Researcher: What holds the starting antibody Fv against its target, a DUF3263 domain-containing protein?

Target: MLTDRDIHMLDFERRWWRDPSAKREAIRSEFGVSPVRYFQQLNNLISQPDALDYDPVLVRMLLRRRDG

Starting design: VH: EVQLQQSGTVLARPGASVKMSCEASGYTNTYHIIHWVKQRPGQGLEWIGAILRRGGASSYIQKFKGKAKLTAVTSTTSVYMELSSLTNEDSAVYYCTLINFPRGSEYWGQGTLVTVSA VL: EIVLTQSPVTLSVTPGDSVSLSCRASRDFGPYRHWFQQTSHESPRLLIKYGDILQSGIPSRFSGSGSGTDFTLSINSVETEDFGMYFCQQRFHSPYTFGGGTKLEIK

The two are predicted to dock like this:
Amino acid sequence: MLTDRDIHMLDFERRWWRDPSAKREAIRSEFGVSPVRYFQQLNNLISQPDALDYDPVLVRMLLRRRDG
Amino acid sequence: EVQLQQSGTVLARPGASVKMSCEASGYTNTYHIIHWVKQRPGQGLEWIGAILRRGGASSYIQKFKGKAKLTAVTSTTSVYMELSSLTNEDSAVYYCTLINFPRGSEYWGQGTLVTVSA
Amino acid sequence: EIVLTQSPVTLSVTPGDSVSLSCRASRDFGPYRHWFQQTSHESPRLLIKYGDILQSGIPSRFSGSGSGTDFTLSINSVETEDFGMYFCQQRFHSPYTFGGGTKLEIK
């Protein structure tokens, strides 16, 4: 089962981010970790079946970006 | 404003089952996790488990597997916890809680007192 | 499962004293440390998230610190309303776990 942090990360990725620098600053403030550590955690999360069940469209898009 | 309203005090006999409710109001969501926490009088907090309100996926700490069962009703914002095979060790206050994202604000219900006695 | 061990179990102080409450984790789980306060008959409330982020409405005399497996809740100049139970919690990896609590009581 996904944790509250897992759901927060997926909801965060669903938001429209115009500026990559703004996204990095938001990562630090909302998750308390560096962007590098955040993306490592996100990459592990989107590989889990529960993440796909939570938001198939988003997770398939994120997997495509990671692998392609 | 988010509020969690829990069902009232339960008096039960050993061996019985009890089902209690937690109703969330005042928040917009697509998916939220409701957590359940046990507290015996004068003792600490124990995490029981959690349920994803939409779809009903649940997770439990090992101690409460088979003791507690979490369910959700898709037509309402209510979730339920059922405790089975009650013993004196189950006498406690039971809280439901949620975190409302993206701000991470945390909300707790007022608690449901369960008393198990012969 | 991540085990959280709080110390001391009980801390007896006079209002105006400054105190530190300790929480030790069985393994490092990063900055995902939370502190809760519970004063009599009420639901616990979140004081600090992510080790050092003070929640809205919580007095500035509360602060959090620490790294690795050891983290601390500090109260600068304890007030009478602060007496009660304090719990650390991790919410990074399921199952979520709480420490056993520290009782802050008047001497």

Modeller: Every structure and binding effect here comes from computational prediction, not measurement. Numbering is sequential along each chain; binder residues carry VH or VL, and all others are the target's.

Target Asp4 hydrogen-bonds with VH His35 and VL Tyr96, surrounded by VH Ile33, VH Ile99 and VH Phe101. VL Tyr32 and VL Phe92 lie against Arg5, VH Ser59 against Met1, and VH Tyr31 against Tyr54. Each trial starts from the best design so far, the parent.

Researcher: What happens with VL p.Tyr50Ser and VL p.Tyr96Leu?

Modeller: VL Tyr50 grazes Glu30 and Phe31, while VL Tyr96 rests on Thr3 and Asp4, hydrogen-bonding to the latter's side chain and backbone. The predicted effect is strongly negative. No reliable pose emerges. Leucine cannot make those bonds, a plausible cause, though either swap could contribute.

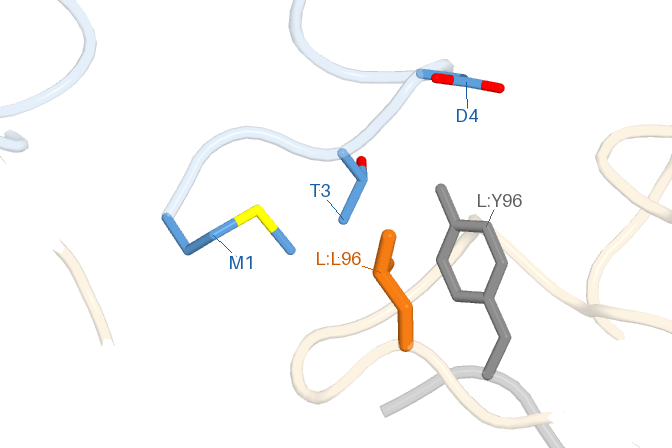
VL p.Tyr96Leu near Met1, Thr3 and Asp4, with the old side chain gray, the new orange and target residues blue. The close-ups each come from a single predicted structure, whose polar contacts are dashed; a bond that most other predictions lack is treated as absent in the text.

Researcher: And VL p.Tyr32Val with VL p.Arg91Ala?

Modeller: VL Tyr32 hydrogen-bonds to Arg5 and Gln41; VL Arg91 has no consistent target partner. The calculation is indifferent, so the parent stays. Valine only brushes Arg5 and alanine makes no steady contact, suggesting that the tyrosine's bonds are dispensable.

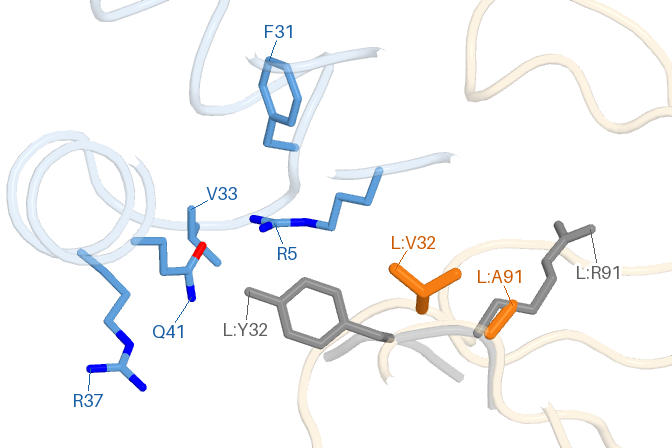
VL p.Tyr32Val and VL p.Arg91Ala, with target Arg5, Arg37 and Gln41.

Researcher: What about VH p.Ile99Thr and VH p.Pro102Asp?

Modeller: VH Ile99 sits against Asp4, and VH Pro102 skims His8, Arg15 and Glu30. The pair is disfavored by the calculation. Its pose is uncertain, so poorer packing at Asp4 or repulsion from Glu30 remain guesses.

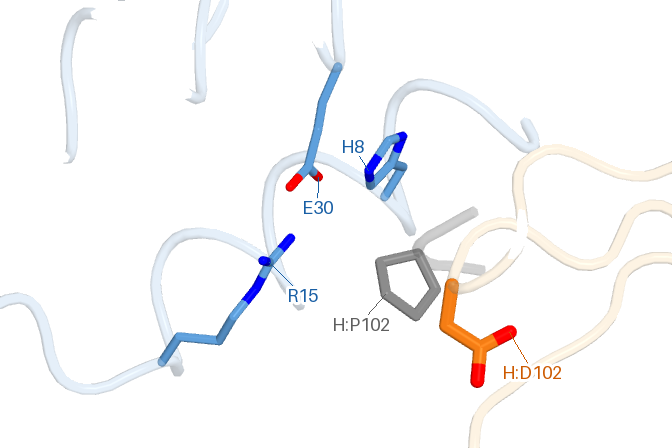
VH p.Pro102Asp, overlaid on the parent's pose, near target His8, Arg15 and Glu30.

Researcher: How do VH p.Ser58Phe and VL p.Tyr32Ser fare?

Modeller: VH Ser58 just reaches Met1; VL Tyr32 bonds to Arg5 and Gln41. These swaps are predicted to destabilize the complex. There is no dependable pose to explain why. Since valine appears tolerable at VL 32, losing tyrosine may not be the whole cause.

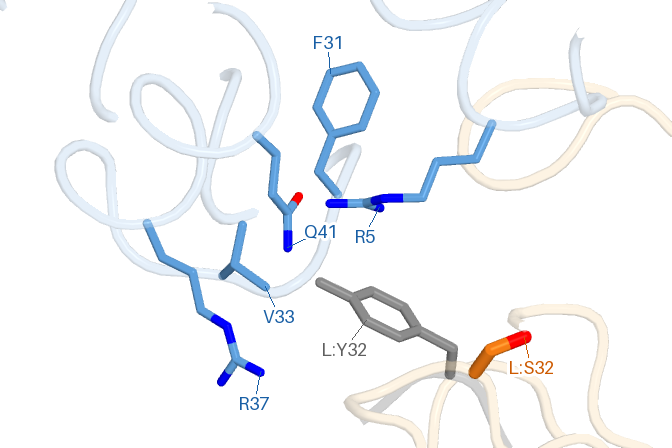
VL p.Tyr32Ser, superimposed on the parent's pose, near target Arg5 and Gln41.

Researcher: The next trial combines VL p.Gly30Asp and VL p.Ser94Tyr.

Modeller: VL Gly30 has only marginal contact with Arg37, as does VL Ser94 with Thr3. The predicted effect is positive, and this becomes the parent. Aspartate forms a salt bridge with Arg37. Tyrosine covers Met1, Leu2 and Thr3 and hydrogen-bonds to the Leu2 backbone, while VH Ser59 loses its packing on Met1. Both swaps seem to reach surface that the small residues leave unused, but their contributions cannot be separated.

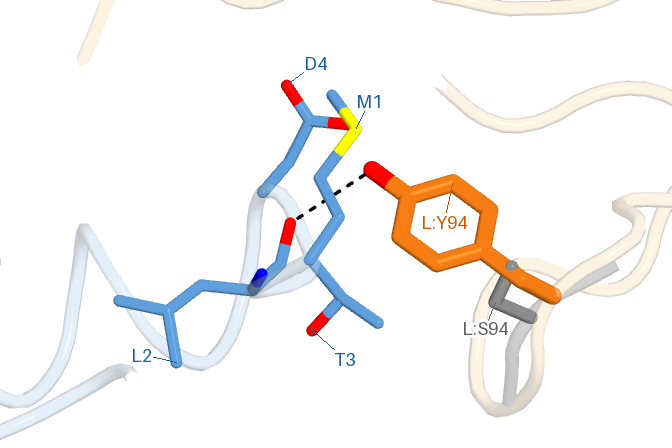
VL p.Ser94Tyr beside target Met1, Leu2, Thr3 and Asp4.

Researcher: What of VH p.Pro102Leu with VL p.Tyr50Arg?

Modeller: VH Pro102 still skims His8, Arg15 and Glu30; VL Tyr50 now lies against Arg5, Glu30 and Phe31. The predicted effect is neutral, and neither is kept. Leucine packs against His8 and Glu30, and arginine hydrogen-bonds to the Ser29 and Glu30 backbones. These and gains elsewhere may offset the lost ring.

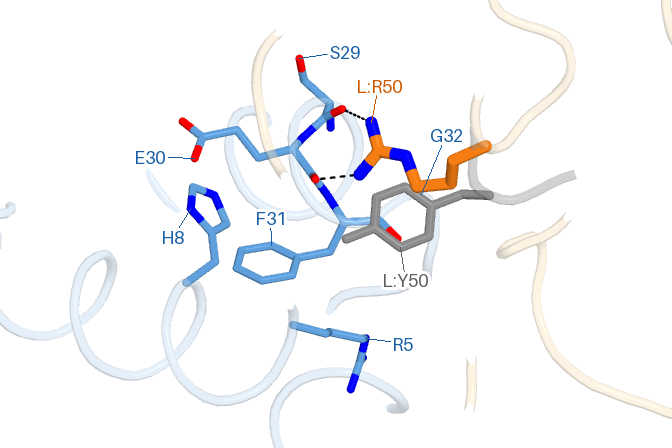
VL p.Tyr50Arg near target Arg5, Ser29, Glu30 and Phe31.

Researcher: And VL p.Pro31Asn alone?

Modeller: The proline makes no lasting target contact. This swap is favored by the calculation and carried forward. Asparagine hydrogen-bonds to the backbones of Phe31 and Gly32, probably helping because its amide offers donors that proline lacks.

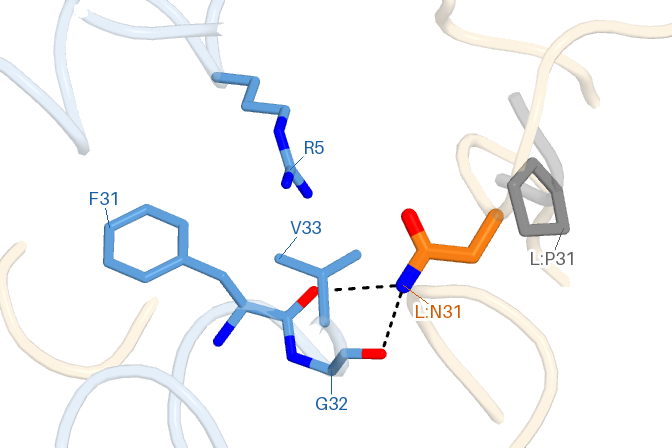
VL p.Pro31Asn beside target Phe31, Gly32 and Val33.

Researcher: What does VL p.Tyr96Lys do?

Modeller: The tyrosine rests on Thr3 and hydrogen-bonds to Asp4. Replacing it is predicted to destabilize the complex. Lysine hardly engages Asp4, despite the opposite charge, and new bonds elsewhere do not compensate. A well-placed hydroxyl seems to matter more than charge here.

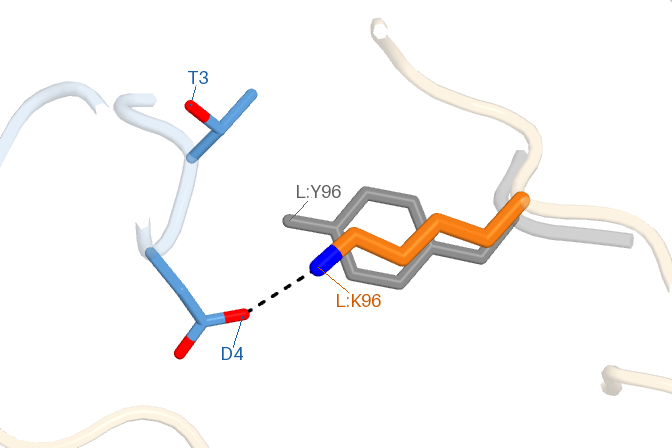
VL p.Tyr96Lys with target Thr3 and Asp4.

Researcher: How about VH p.Tyr31Ile?

Modeller: That ring leans on Ile7 and Tyr54. The calculation shows essentially no change, and the parent stands. Isoleucine finds no steady partner, so the ring's packing probably contributes little.

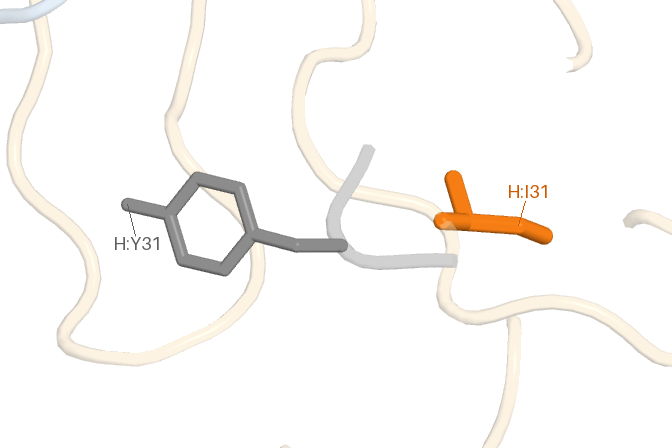
VH p.Tyr31Ile, with the parent overlaid on the new pose and no target residue close enough to draw.

Researcher: And VH p.Tyr31Arg together with VH p.Gly104Tyr?

Modeller: VH Tyr31 has that same packing, and VH Gly104 has no regular target contact. The pair is predicted to stabilize the complex and becomes the parent. Arginine keeps contact with Tyr54 and forms a salt bridge with Asp55, though it approaches the like-charged Arg14. The new tyrosine packs against His8, which also gains packing and a hydrogen bond from VL Tyr50; VL Tyr32 loses its bond to Arg5. The benefit could come from the salt bridge, from enclosing His8, or both.

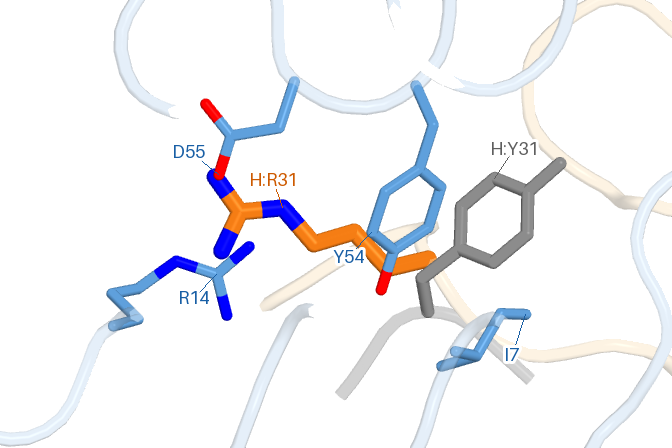
VH p.Tyr31Arg among target Ile7, Arg14, Tyr54 and Asp55.

Researcher: What follows from VL p.Asn31Leu and VL p.Ile53Asn?

Modeller: VL Asn31 bonds to the Phe31 and Gly32 backbones, and VL Ile53 rests against Glu30 and Phe31. Here the predicted effect is negative. Leucine merely grazes Gly32, while the new asparagine bonds to the Ser29 backbone. That apparently fails to replace the lost bonds and packing, including some from VL Tyr50.

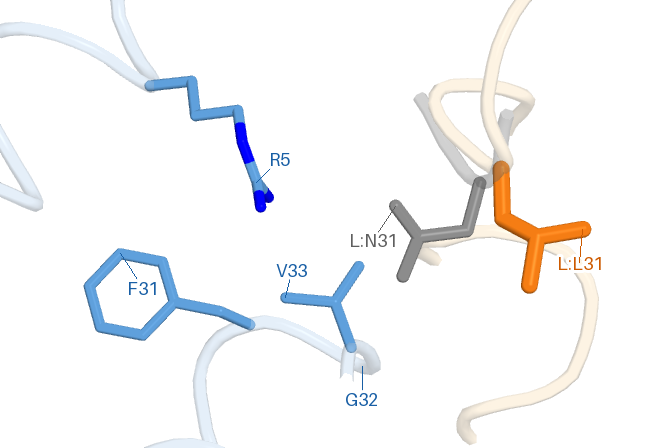
VL p.Asn31Leu near target Phe31, Gly32 and Val33.

Researcher: What about VL p.Tyr50Asp?

Modeller: This tyrosine contacts Arg5, His8, Glu30 and Phe31, with a hydrogen bond to His8. The calculation disfavors the swap. Aspartate retains only glancing contacts, probably because it is short and brings negative charge near Glu30.

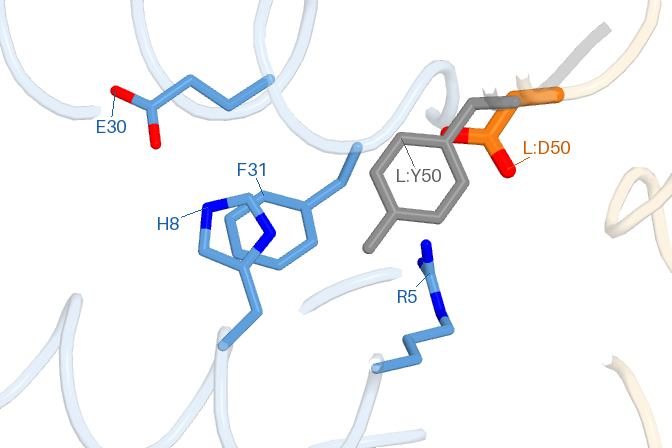
VL p.Tyr50Asp with target Arg5, His8, Glu30 and Phe31.

Researcher: And VH p.Ile33Gln with VH p.Ser59Leu?

Modeller: VH Ile33 nestles among Met1, Thr3, Asp4 and Ile7; VH Ser59 brushes Met1. Predicted stability is about the same, so the parent remains. Glutamine bonds to the Leu2 backbone, and leucine still only brushes Met1. New hydrogen bonds, including those elsewhere to His8 and Asp11, may balance the lost packing.

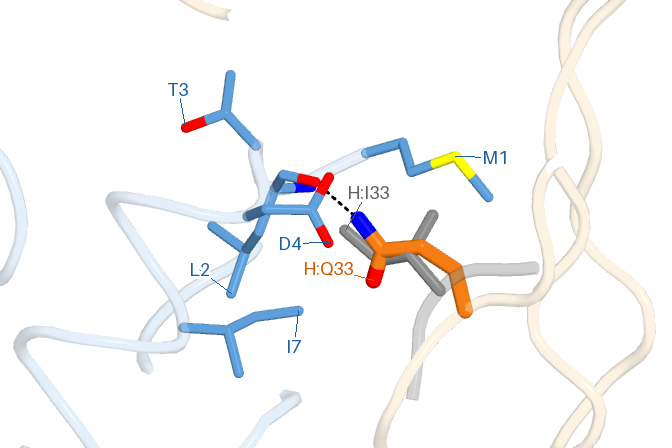
VH p.Ile33Gln near target Met1, Leu2, Asp4 and Ile7.

Researcher: How do VH p.Ile51Trp and VL p.Tyr96Asn compare?

Modeller: VH Ile51 lightly touches Met1, and VL Tyr96 hydrogen-bonds to Asp4. This trial is disfavored by the calculation. Tryptophan stays marginal, and asparagine has no steady target contact. It is probably too short to reach Asp4, although the tryptophan may share responsibility.

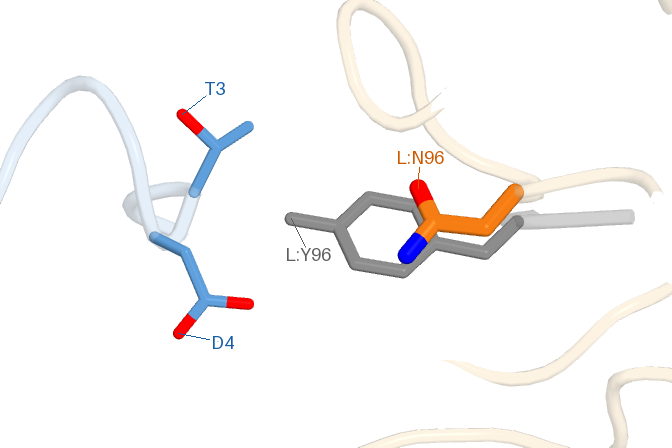
VL p.Tyr96Asn with target Thr3 and Asp4.

Researcher: What about VH p.Tyr104Leu plus VL p.Tyr50Glu?

Modeller: Both tyrosines lie against His8, with VL Tyr50 also covering Arg5, Glu30 and Phe31. The swaps have a negative predicted effect. Leucine packs against His8 and Glu30, and glutamate forms a salt bridge with Arg5. Even that charge pair seems an inadequate substitute for the aromatic contacts.

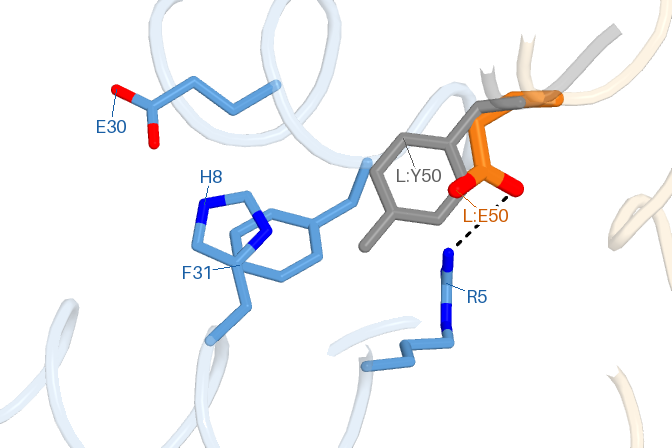
VL p.Tyr50Glu among target Arg5, His8, Glu30 and Phe31.

Researcher: And VH p.Arg54Leu?

Modeller: The arginine sits at the fringe of Asp53 and Tyr54. The swap is neither favored nor disfavored, and is not kept. Leucine makes no persistent contact, consistent with a peripheral position.

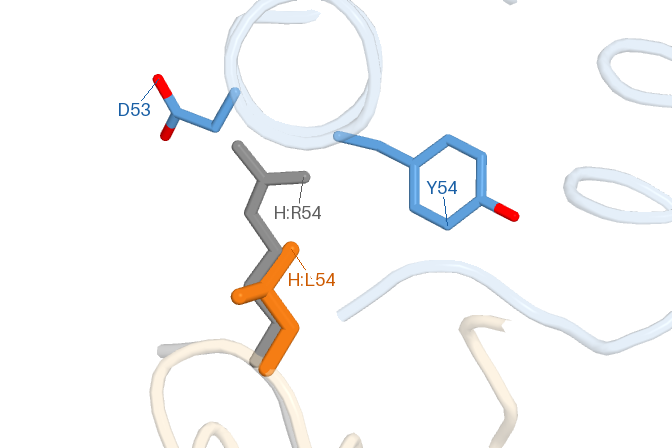
VH p.Arg54Leu near target Asp53 and Tyr54.

Researcher: What happens with VL p.Tyr32Ile and VL p.Tyr50Trp?

Modeller: VL Tyr32 rests on Arg5, while VL Tyr50 spans Arg5, His8, Glu30 and Phe31. Together the swaps are predicted to destabilize the complex. Isoleucine loses steady contact. Tryptophan packs against Arg5, Phe31 and Gly32 and bonds to the Glu30 backbone, but misses His8. VL Asn31 and VL Ile53 also lose contacts, so the larger ring may disturb its neighbors, though neither swap is isolated.

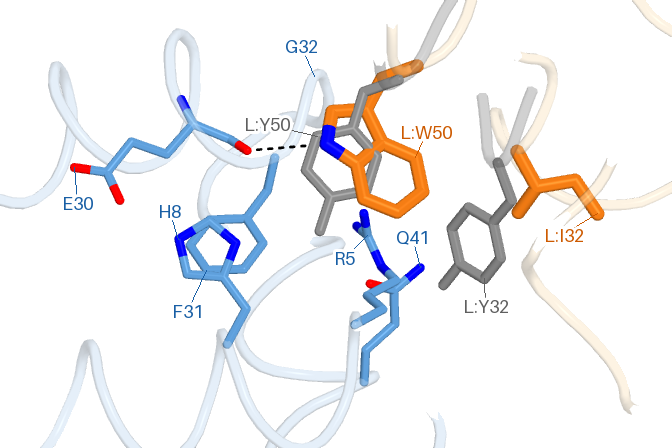
VL p.Tyr50Trp and VL p.Tyr32Ile, with target Arg5, His8, Glu30 and Phe31.

Researcher: Which design is best overall?

Modeller: The one carrying VL p.Gly30Asp, VL p.Pro31Asn, VL p.Ser94Tyr, VH p.Tyr31Arg and VH p.Gly104Tyr. The calculation strongly favors it over the start, and its interface is confidently predicted.

Final design: VH: EVQLQQSGTVLARPGASVKMSCEASGYTNTRHIIHWVKQRPGQGLEWIGAILRRGGASSYIQKFKGKAKLTAVTSTTSVYMELSSLTNEDSAVYYCTLINFPRYSEYWGQGTLVTVSA VL: EIVLTQSPVTLSVTPGDSVSLSCRASRDFDNYRHWFQQTSHESPRLLIKYGDILQSGIPSRFSGSGSGTDFTLSINSVETEDFGMYFCQQRFHYPYTFGGGTKLEIK

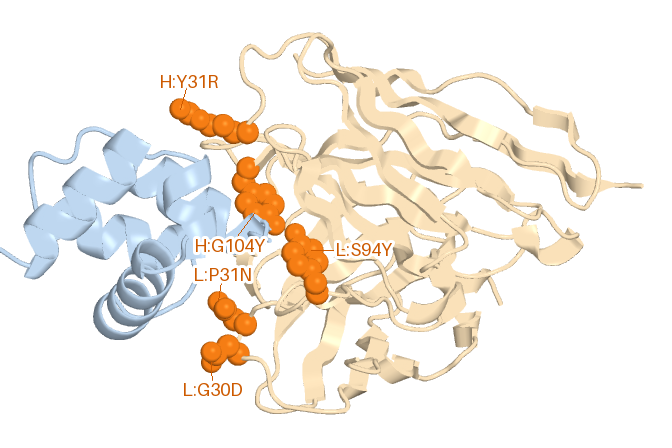
The final complex, with the target pale blue, the binder pale orange and side chains changed from the start as orange spheres.

Researcher: So what does this target want from a binder?

Modeller: The predictions favor keeping Asp4 hydrogen-bonded by VL Tyr96 and VH His35, with VH Ile99 packed alongside. They also favor a side chain that can bond to the target backbone at VL 31, where asparagine helps on its own.

The best design surrounds His8 with aromatic rings from VL Tyr50, VH Phe101 and VH Tyr104, covers the target's N-terminus with VL Tyr94, and pairs VL Asp30 with Arg37 and VH Arg31 with Asp55. The added tyrosines and charges are supported only in paired swaps.

The predictions argue against replacing VL Tyr96 or putting an acid at VL 50, where only arginine, alongside another swap, breaks even. VH 33 and VH 54 appear more tolerant. A new salt bridge or hydrogen bond is no guarantee: the favored designs mostly add contacts from underused positions while preserving those around Asp4.